Mutational steps in a nanobody designed against the opy1 PH domain

The target was the PH domain of opy1 from Schizosaccharomyces pombe: RVLKSGWLIKKGHATSTKKQLWAVLRRDQLSFYKDEKEYKTKFIFPTQDISAVAYYKEKSPKTFFLYLNEKIIRLIATSNEDAEEWVHVLRSTTG

The starting binder was a nanobody (VHH): EVQLVESGGGLVQPGGSLRLSCAASGGTFSDGVTGWFRQAPGKEREFVAAILLSSGITAYADSVKGRFTISADNSKNTAYLQMNSLKPEDTAVYYCAKENSYWDLDWGQGTLVTVSS

Predicted starting complex, target first:
């Protein structure tokens, strides 16, 4: 069962490279695909591996962070409202 | 490649405090995320705290929230983890980590923190 899906931009730290990915959140995993057809998975993270979700709307609009055991993932939503929805559902699922 | 060196670990009694430092060499911190992770014996490494240097956004694991504070001094290329109200379960090797350009982390060597009577 899909809890939330939508386009997110995954941004690398020291490069201008940004990758738009179709993200799908289920109760047990967060998956990223090339497009909404979901034929090929680019990244999968078990939701239990997400230790923290950070969003400071005023300092970093649209952008939220996922902190995992050995990874830090920076994601840009389509709007502040979309970011708030992602953060809410991620915190409810990983908490 | 930035080299990270942790310091400040040691033995402390429960309820005590320690301040860890993470100094960067061979480069500068620049923008990006710097953080602390820890690994207790026989357990997997876990996230502790992180700071986004450009904005000051911080994040903490639930187990340390309210007790630990991450900060950074860009003029000294150093990040800090202030650990207060330490508990035996905080015993671990603490690693400093910094985001690199390939969606991965550069790691320090670790500094041991032991919280024991």
């Amino acid at each position: 069962r899909v809890l939330k899906s939508g386009w997110l931009i995954k941004k690398g730290h020291a490069t201008s490279t940004k990758k738009q990915l179709w993200a799908v959140l289920r109760r047990d995993q967060l998956s990223f695909y090339k497009d909404e057809k979901e034929y090929k998975t680019k990244f999968i993270f078990p939701t239990q591996d997400i230790s923290a979700v950070a969003y400071y709307k005023e300092k970093s609009p649209k952008t939220f962070f996922l902190y995992l055991n050995e990874k830090i993932i920076r994601l840009i939503a389509t709007s502040n409202e979309d970011a708030e929805e992602w953060v809410h559902v991620l915190r409810s699922t990983t908490g | 490649e930035v080299q990270l060196v942790e310091s400040g670990g040691g033995l402390v009694q429960p309820g005590g405090s320690l301040r860890l430092s993470c100094a960067a060499s061979g480069g500068t911190f620049s923008d990006g995320v710097t953080g602390w992770f820890r690994q207790a014996p026989g357990k997997e490494r876990e996230f502790v705290a992180a700071i986004l240097l450009s904005s000051g956004i911080t994040a903490y694991a639930d187990s340390v929230k309210g007790r630990f504070t991450i900060s950074a001094d860009n003029s000294k290329n150093t990040a800090y983890l202030q650990m207060n109200s330490l508990k035996p379960e905080d015993t671990a090797v603490y690693y400093c980590a910094k985001e690199n350009s390939y969606w991965d982390l550069d790691w320090g060597q670790g500094t041991l923190v032991t919280v024991s009577s």

The site comprised target strands, including F65, Y67, I72 and R74, and loops bearing H13, Y56 and E70. Binder framework residues F37 and F47 lay against target I72 and Y67, respectively, while CDR2 met Y56 and F65 and CDR3 reached H13 and R74. Numbering is sequential along each chain, not an antibody scheme. All structures and outcomes were computed, and none was tested experimentally. Each step mutated the best binder so far, called the parent, and was compared with it.

Step 1. The changes were S30->R, D31->S and G32->P, and the predicted verdict was strongly destabilizing for binding. These CDR1 residues had only grazed target H13, with G32 also near R74, yet the variant found no reliable placement. Proline may have distorted the loop, but the mutations were not separated. The parent was kept.

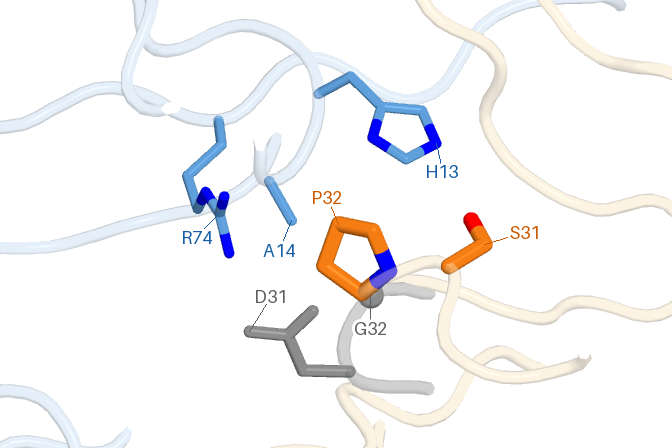
G32->P and D31->S near target H13, A14 and R74, with old side chains gray, new ones orange and target residues blue. In every panel, a dashed line is a polar contact in that particular model; the description keeps to bonds found in a majority of the models.

Step 2. As a result of D31->P and L105->Y, predicted affinity fell sharply. In the parent, D31 brushed target H13 and L105 in CDR3 rested on target I72. The variant, with a stiffer CDR1 and a bulkier CDR3, had no dependable pose, and either mutation could have been responsible.

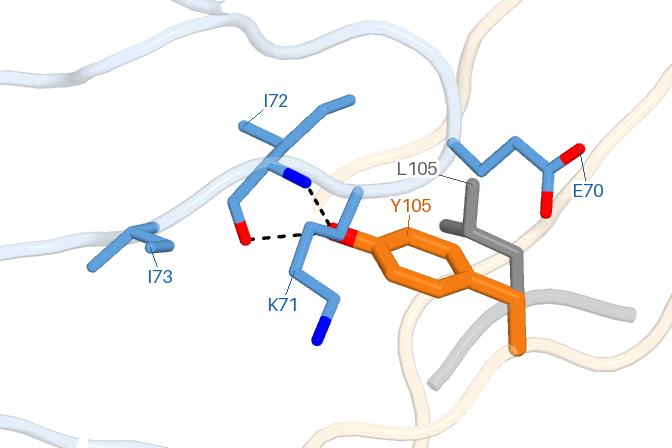
L105->Y beside target E70, K71, I72 and I73.

Step 3. According to the prediction, A50->I made the binder much worse at holding the target. The methyl group of A50 in CDR2 had sat against target Y67, and with isoleucine no convincing complex formed. The space beside that ring probably could not accept a larger side chain, so alanine stayed.

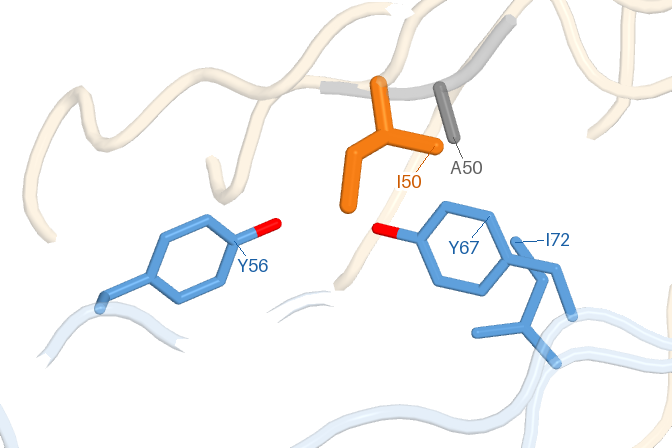
A50->I beside target Y56, Y67 and I72.

Step 4. A50->M with L52->G was expected to weaken binding greatly, and no clear binding mode emerged. Methionine added bulk where A50 met target Y67, while glycine removed the CDR2 side chain that had covered target F65. Both crowding and lost hydrophobic contact were plausible causes.

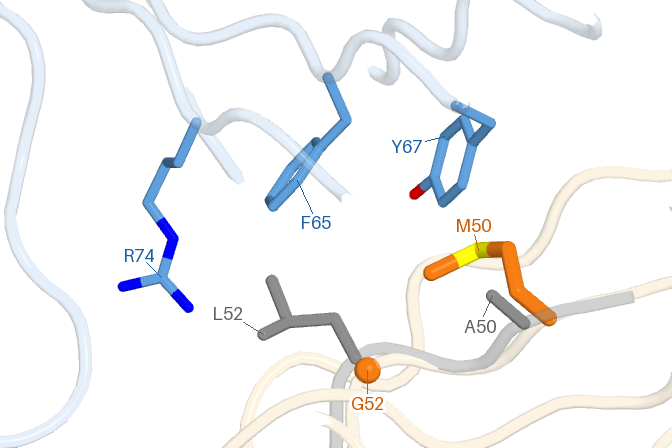
A50->M and L52->G near target F65, Y67 and R74.

Step 5. The pair A50->I and W103->V was computed to be strongly destabilizing for binding, leaving the placement uncertain. W103 in CDR3 had spread across target K10, G12, K19 and F43, a surface valine is too small to span. Because A50->I was already damaging alone, the cost of losing tryptophan could not be judged.

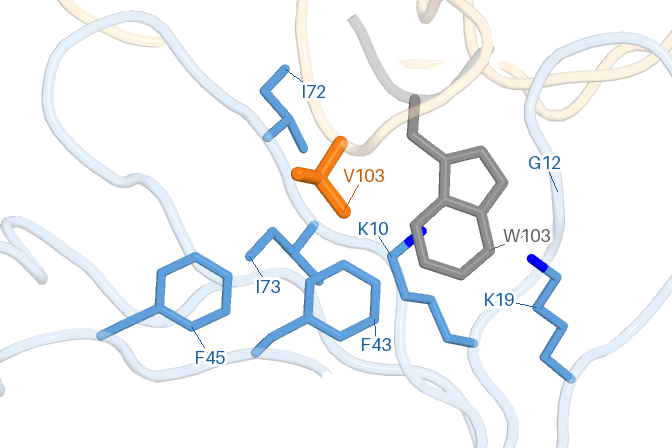
W103->V among target K10, G12, K19, F43 and F45.

Step 6. With L105->I, modelled affinity dropped steeply. Leucine had contacted target I72, whereas its isomer gave no trustworthy pose. Hydrophobicity alone evidently did not suffice, and branching nearer the backbone may have altered the fit, although the contacts did not explain so large an effect.

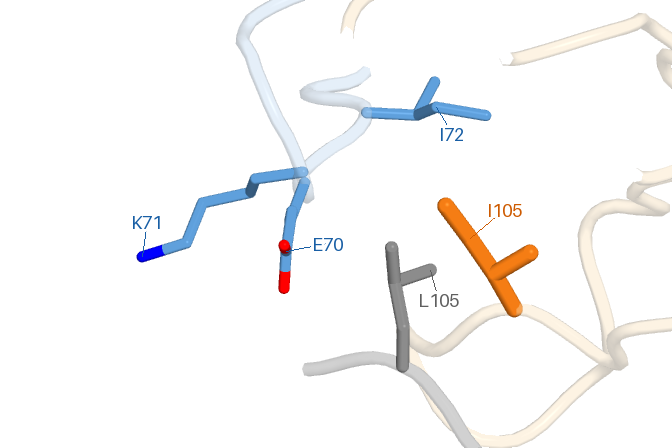
L105->I beside target E70, K71 and I72.

Step 7. In the prediction, I57->Y, T58->I and E99->V left the binder far less able to hold the target. In CDR2, I57 had leaned on target Y56 and K59, and the T58 backbone had hydrogen-bonded to Y56. In CDR3, E99 had touched target H13 and formed a salt bridge with R74, which valine cannot do. No settled pose remained, and the loss could not be assigned to one mutation.

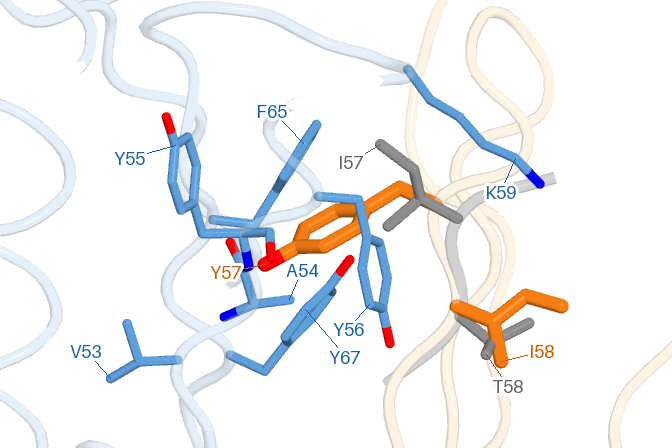
I57->Y and T58->I, overlaid on the parent's pose, near target Y56, K59, F65 and Y67.

Step 8. S101->N was expected to leave binding about as it was. This CDR3 serine had no persistent contact, whereas asparagine reached target A14, and binder W103 additionally touched target K11. The added contacts apparently contributed little, and the mutation was not carried forward.

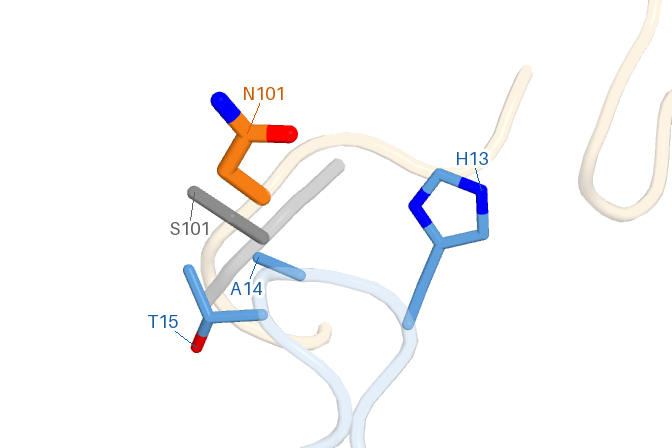
S101->N near target H13, A14 and T15.

Step 9. For L105->Y alone, the predicted verdict was strongly destabilizing. Replacing the leucine on target I72 with a large ring left no credible complex, perhaps through crowding. This mutation was therefore enough to account for step 2, leaving the effect of D31->P unknown.

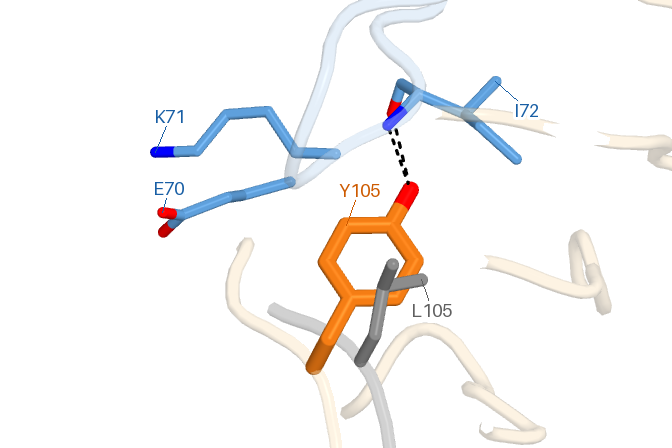
L105->Y beside target E70, K71 and I72.

Step 10. Following D31->R and K98->R, predicted affinity decreased markedly, and the binder had no well-defined position. D31 in CDR1 and K98 in CDR3 had only skimmed target H13, so their contacts offered little explanation. Reversing the charge at position 31 may have been unfavorable near target R74, but that mutation was not tested alone.

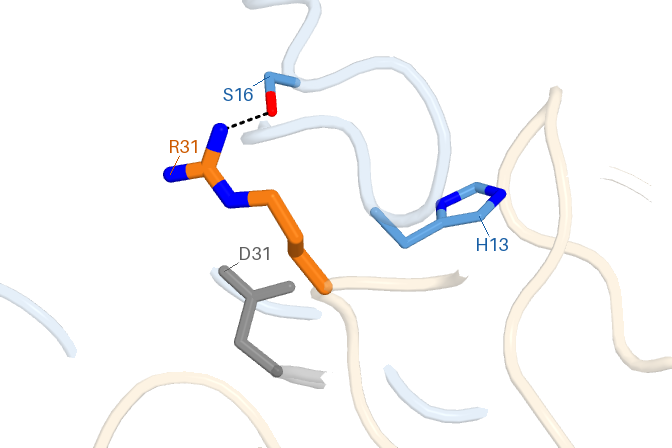
D31->R near target H13 and S16.

Step 11. According to the model, I57->Y, T58->Y and A59->Y made the binder much poorer at holding the target. This CDR2 stretch had followed target Y56 and K59, with A59 against target Y67. The variant could not be placed reliably, possibly because consecutive aromatic rings overfilled a closely fitted surface.

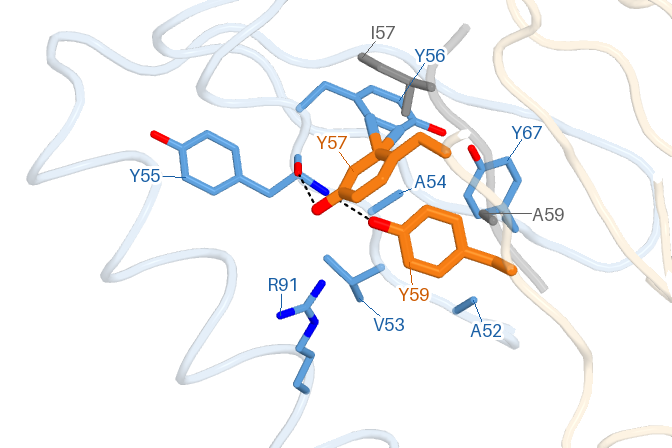
A59->Y and I57->Y near target A54, Y55, Y56 and Y67.

Step 12. N100->T was expected to improve binding greatly. Asparagine in CDR3 had made only glancing contact with target H13, whereas T100 formed a backbone-to-backbone hydrogen bond with it. Binder Y102 gained contact with target T17, and binder W103 reached target F32 and hydrogen-bonded to the backbone of target R74. The bond from binder T58 to target Y56 was lost. Since the new bond at position 100 used main-chain atoms, threonine probably acted by favoring a better CDR3 conformation. This variant became the parent.

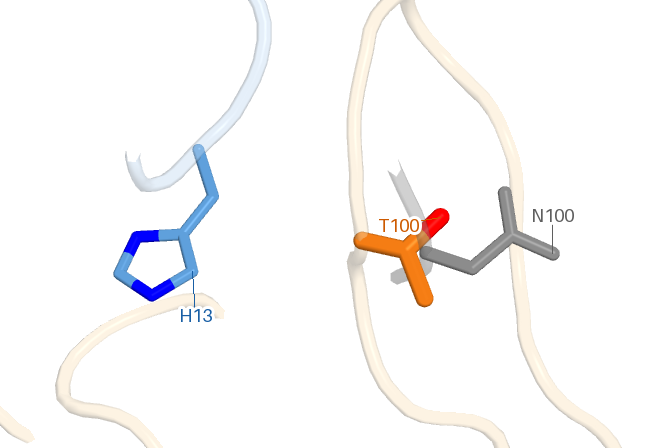
N100->T beside target H13.

Step 13. V33->T with the reversion T100->N was predicted to be strongly destabilizing for binding. V33 in CDR1 had touched target F65, Y67 and I72, but the more polar threonine retained only I72. N100 lost the backbone bond to target H13, binder Y102 left target T17, and binder W103 lost its contacts with target R74 and L75. The reversion could have explained the outcome by itself, so the share of V33->T was uncertain. The parent was retained.

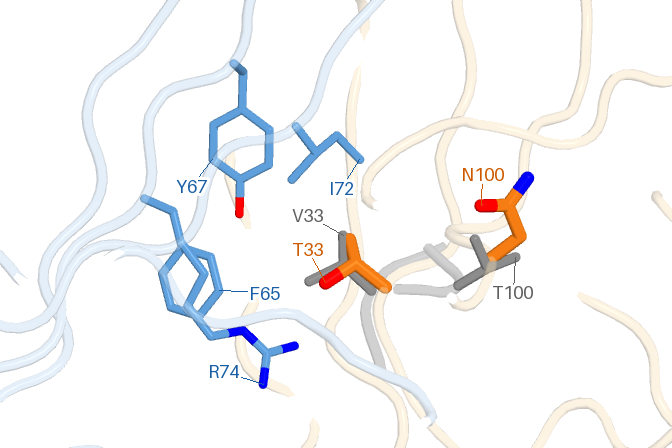
V33->T and T100->N, shown with target F65, Y67, I72 and R74.

Step 14. As a result of E99->S, computed affinity fell heavily, and no reliable pose was found. Serine lacks both the charge for the salt bridge to target R74 and the length that had brought glutamate against target H13. This single mutation suggested that the glutamate anchored CDR3.

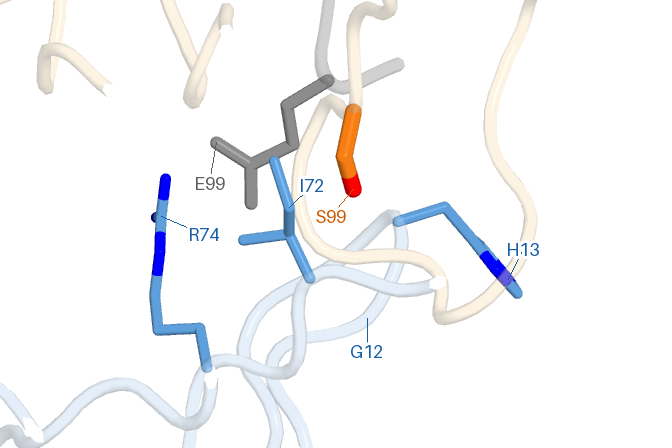
E99->S near target G12, H13, I72 and R74.

Step 15. By prediction, E99->F and L105->M made the binder far worse at holding the target. Phenylalanine removed the acid paired with target R74, while methionine replaced the leucine lying on target K71 and I72. The complex was again poorly defined. The lost charge was a likely cause, given step 14, and methionine could not be assessed separately.

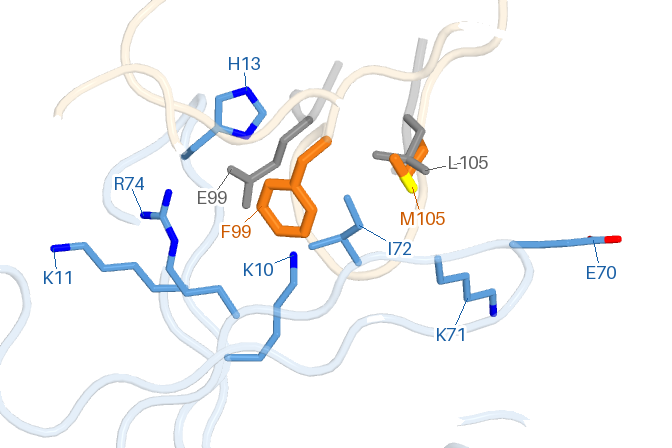
E99->F and L105->M near target H13, K71, I72 and R74.

Step 16. L52->Y with S101->D was expected to improve binding. Y52 kept the contact with target F65 and added a hydrogen bond to target R74. Where S101 had brushed target G12 and H13, D101 settled against G12 and A14 and hydrogen-bonded to the backbone of H13 and A14. A carboxylate suits exposed loop amides, which might explain the contrast with asparagine in step 8, although that step had a different parent. Neither mutation was isolated, and both were carried forward.

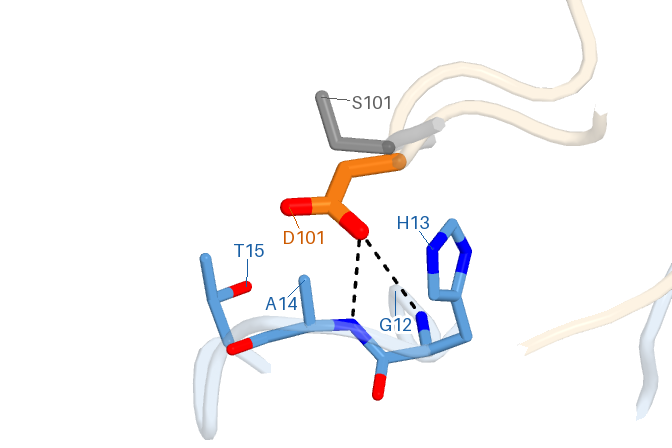
S101->D beside target G12, H13, A14 and T15.

Step 17. The changes were S54->G, S55->G and L105->P, and the predicted verdict was stabilizing for binding. In CDR2, position 54 made no lasting contact before or after, and position 55 loosened its contact with target K59. L105 had covered target E70, K71 and I72, whereas proline kept only E70. Binder F37 gained target E70, E99 gained target I72, and W103 exchanged target L75 for L21. The hydrogen bonds from binder Y52 and W103 to target R74 disappeared. Proline may have set the shape of CDR3, or the glycines may have relaxed the CDR2 turn, but the contacts did not settle this. All three were kept.

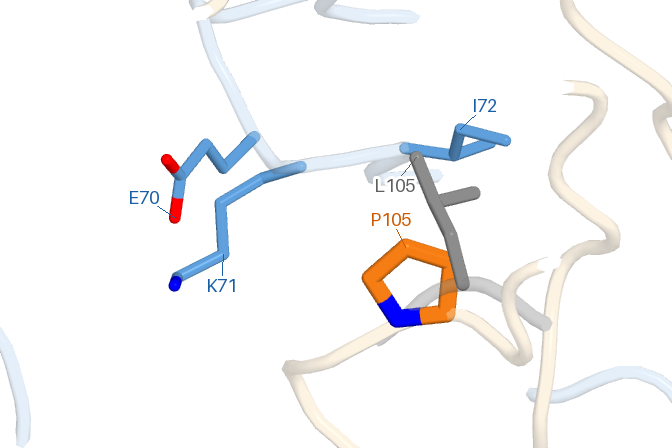
L105->P beside target E70, K71 and I72.

The best design came from step 17 and carried L52->Y, S54->G, S55->G, N100->T, S101->D and L105->P. It had a confidently modelled interface and was predicted to bind far better than the start.

Its sequence was: EVQLVESGGGLVQPGGSLRLSCAASGGTFSDGVTGWFRQAPGKEREFVAAIYLGGGITAYADSVKGRFTISADNSKNTAYLQMNSLKPEDTAVYYCAKETDYWDPDWGQGTLVTVSS

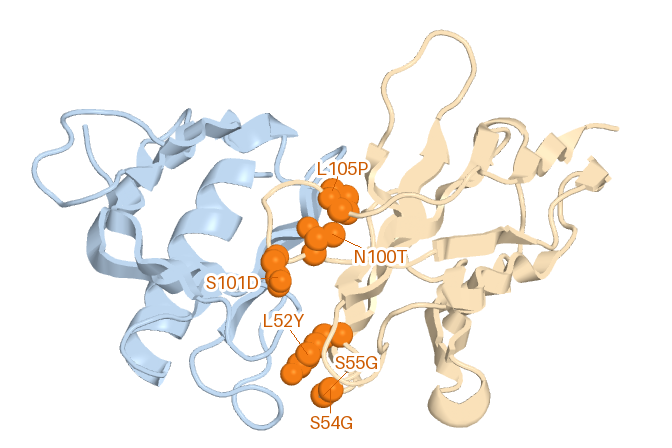
The final complex, with the target pale blue, the binder pale orange and side chains differing from the start as orange spheres.

The predictions favored a close hydrophobic fit over target F65, Y67 and I72, supplied by binder V33, F37, F47, Y52 and the small A50 and A59, with I57 on target Y56. In CDR3, they favored glutamate at 99 to pair with target R74, and threonine at 100, probably for loop shape. The best design also placed D101 against the backbone of target H13 and A14, W103 against target F32, F43 and F45, and D104 in a salt bridge with target K71, though their individual contributions were not established.

The predictions argued against enlarging A50, removing the acid at 99, or putting isoleucine or tyrosine at 105, where leucine and, alongside the CDR2 glycines, proline were accommodated. Added bulk across positions 57 to 59 and replacement of D31 were disfavored only in combinations, so those warnings were less certain.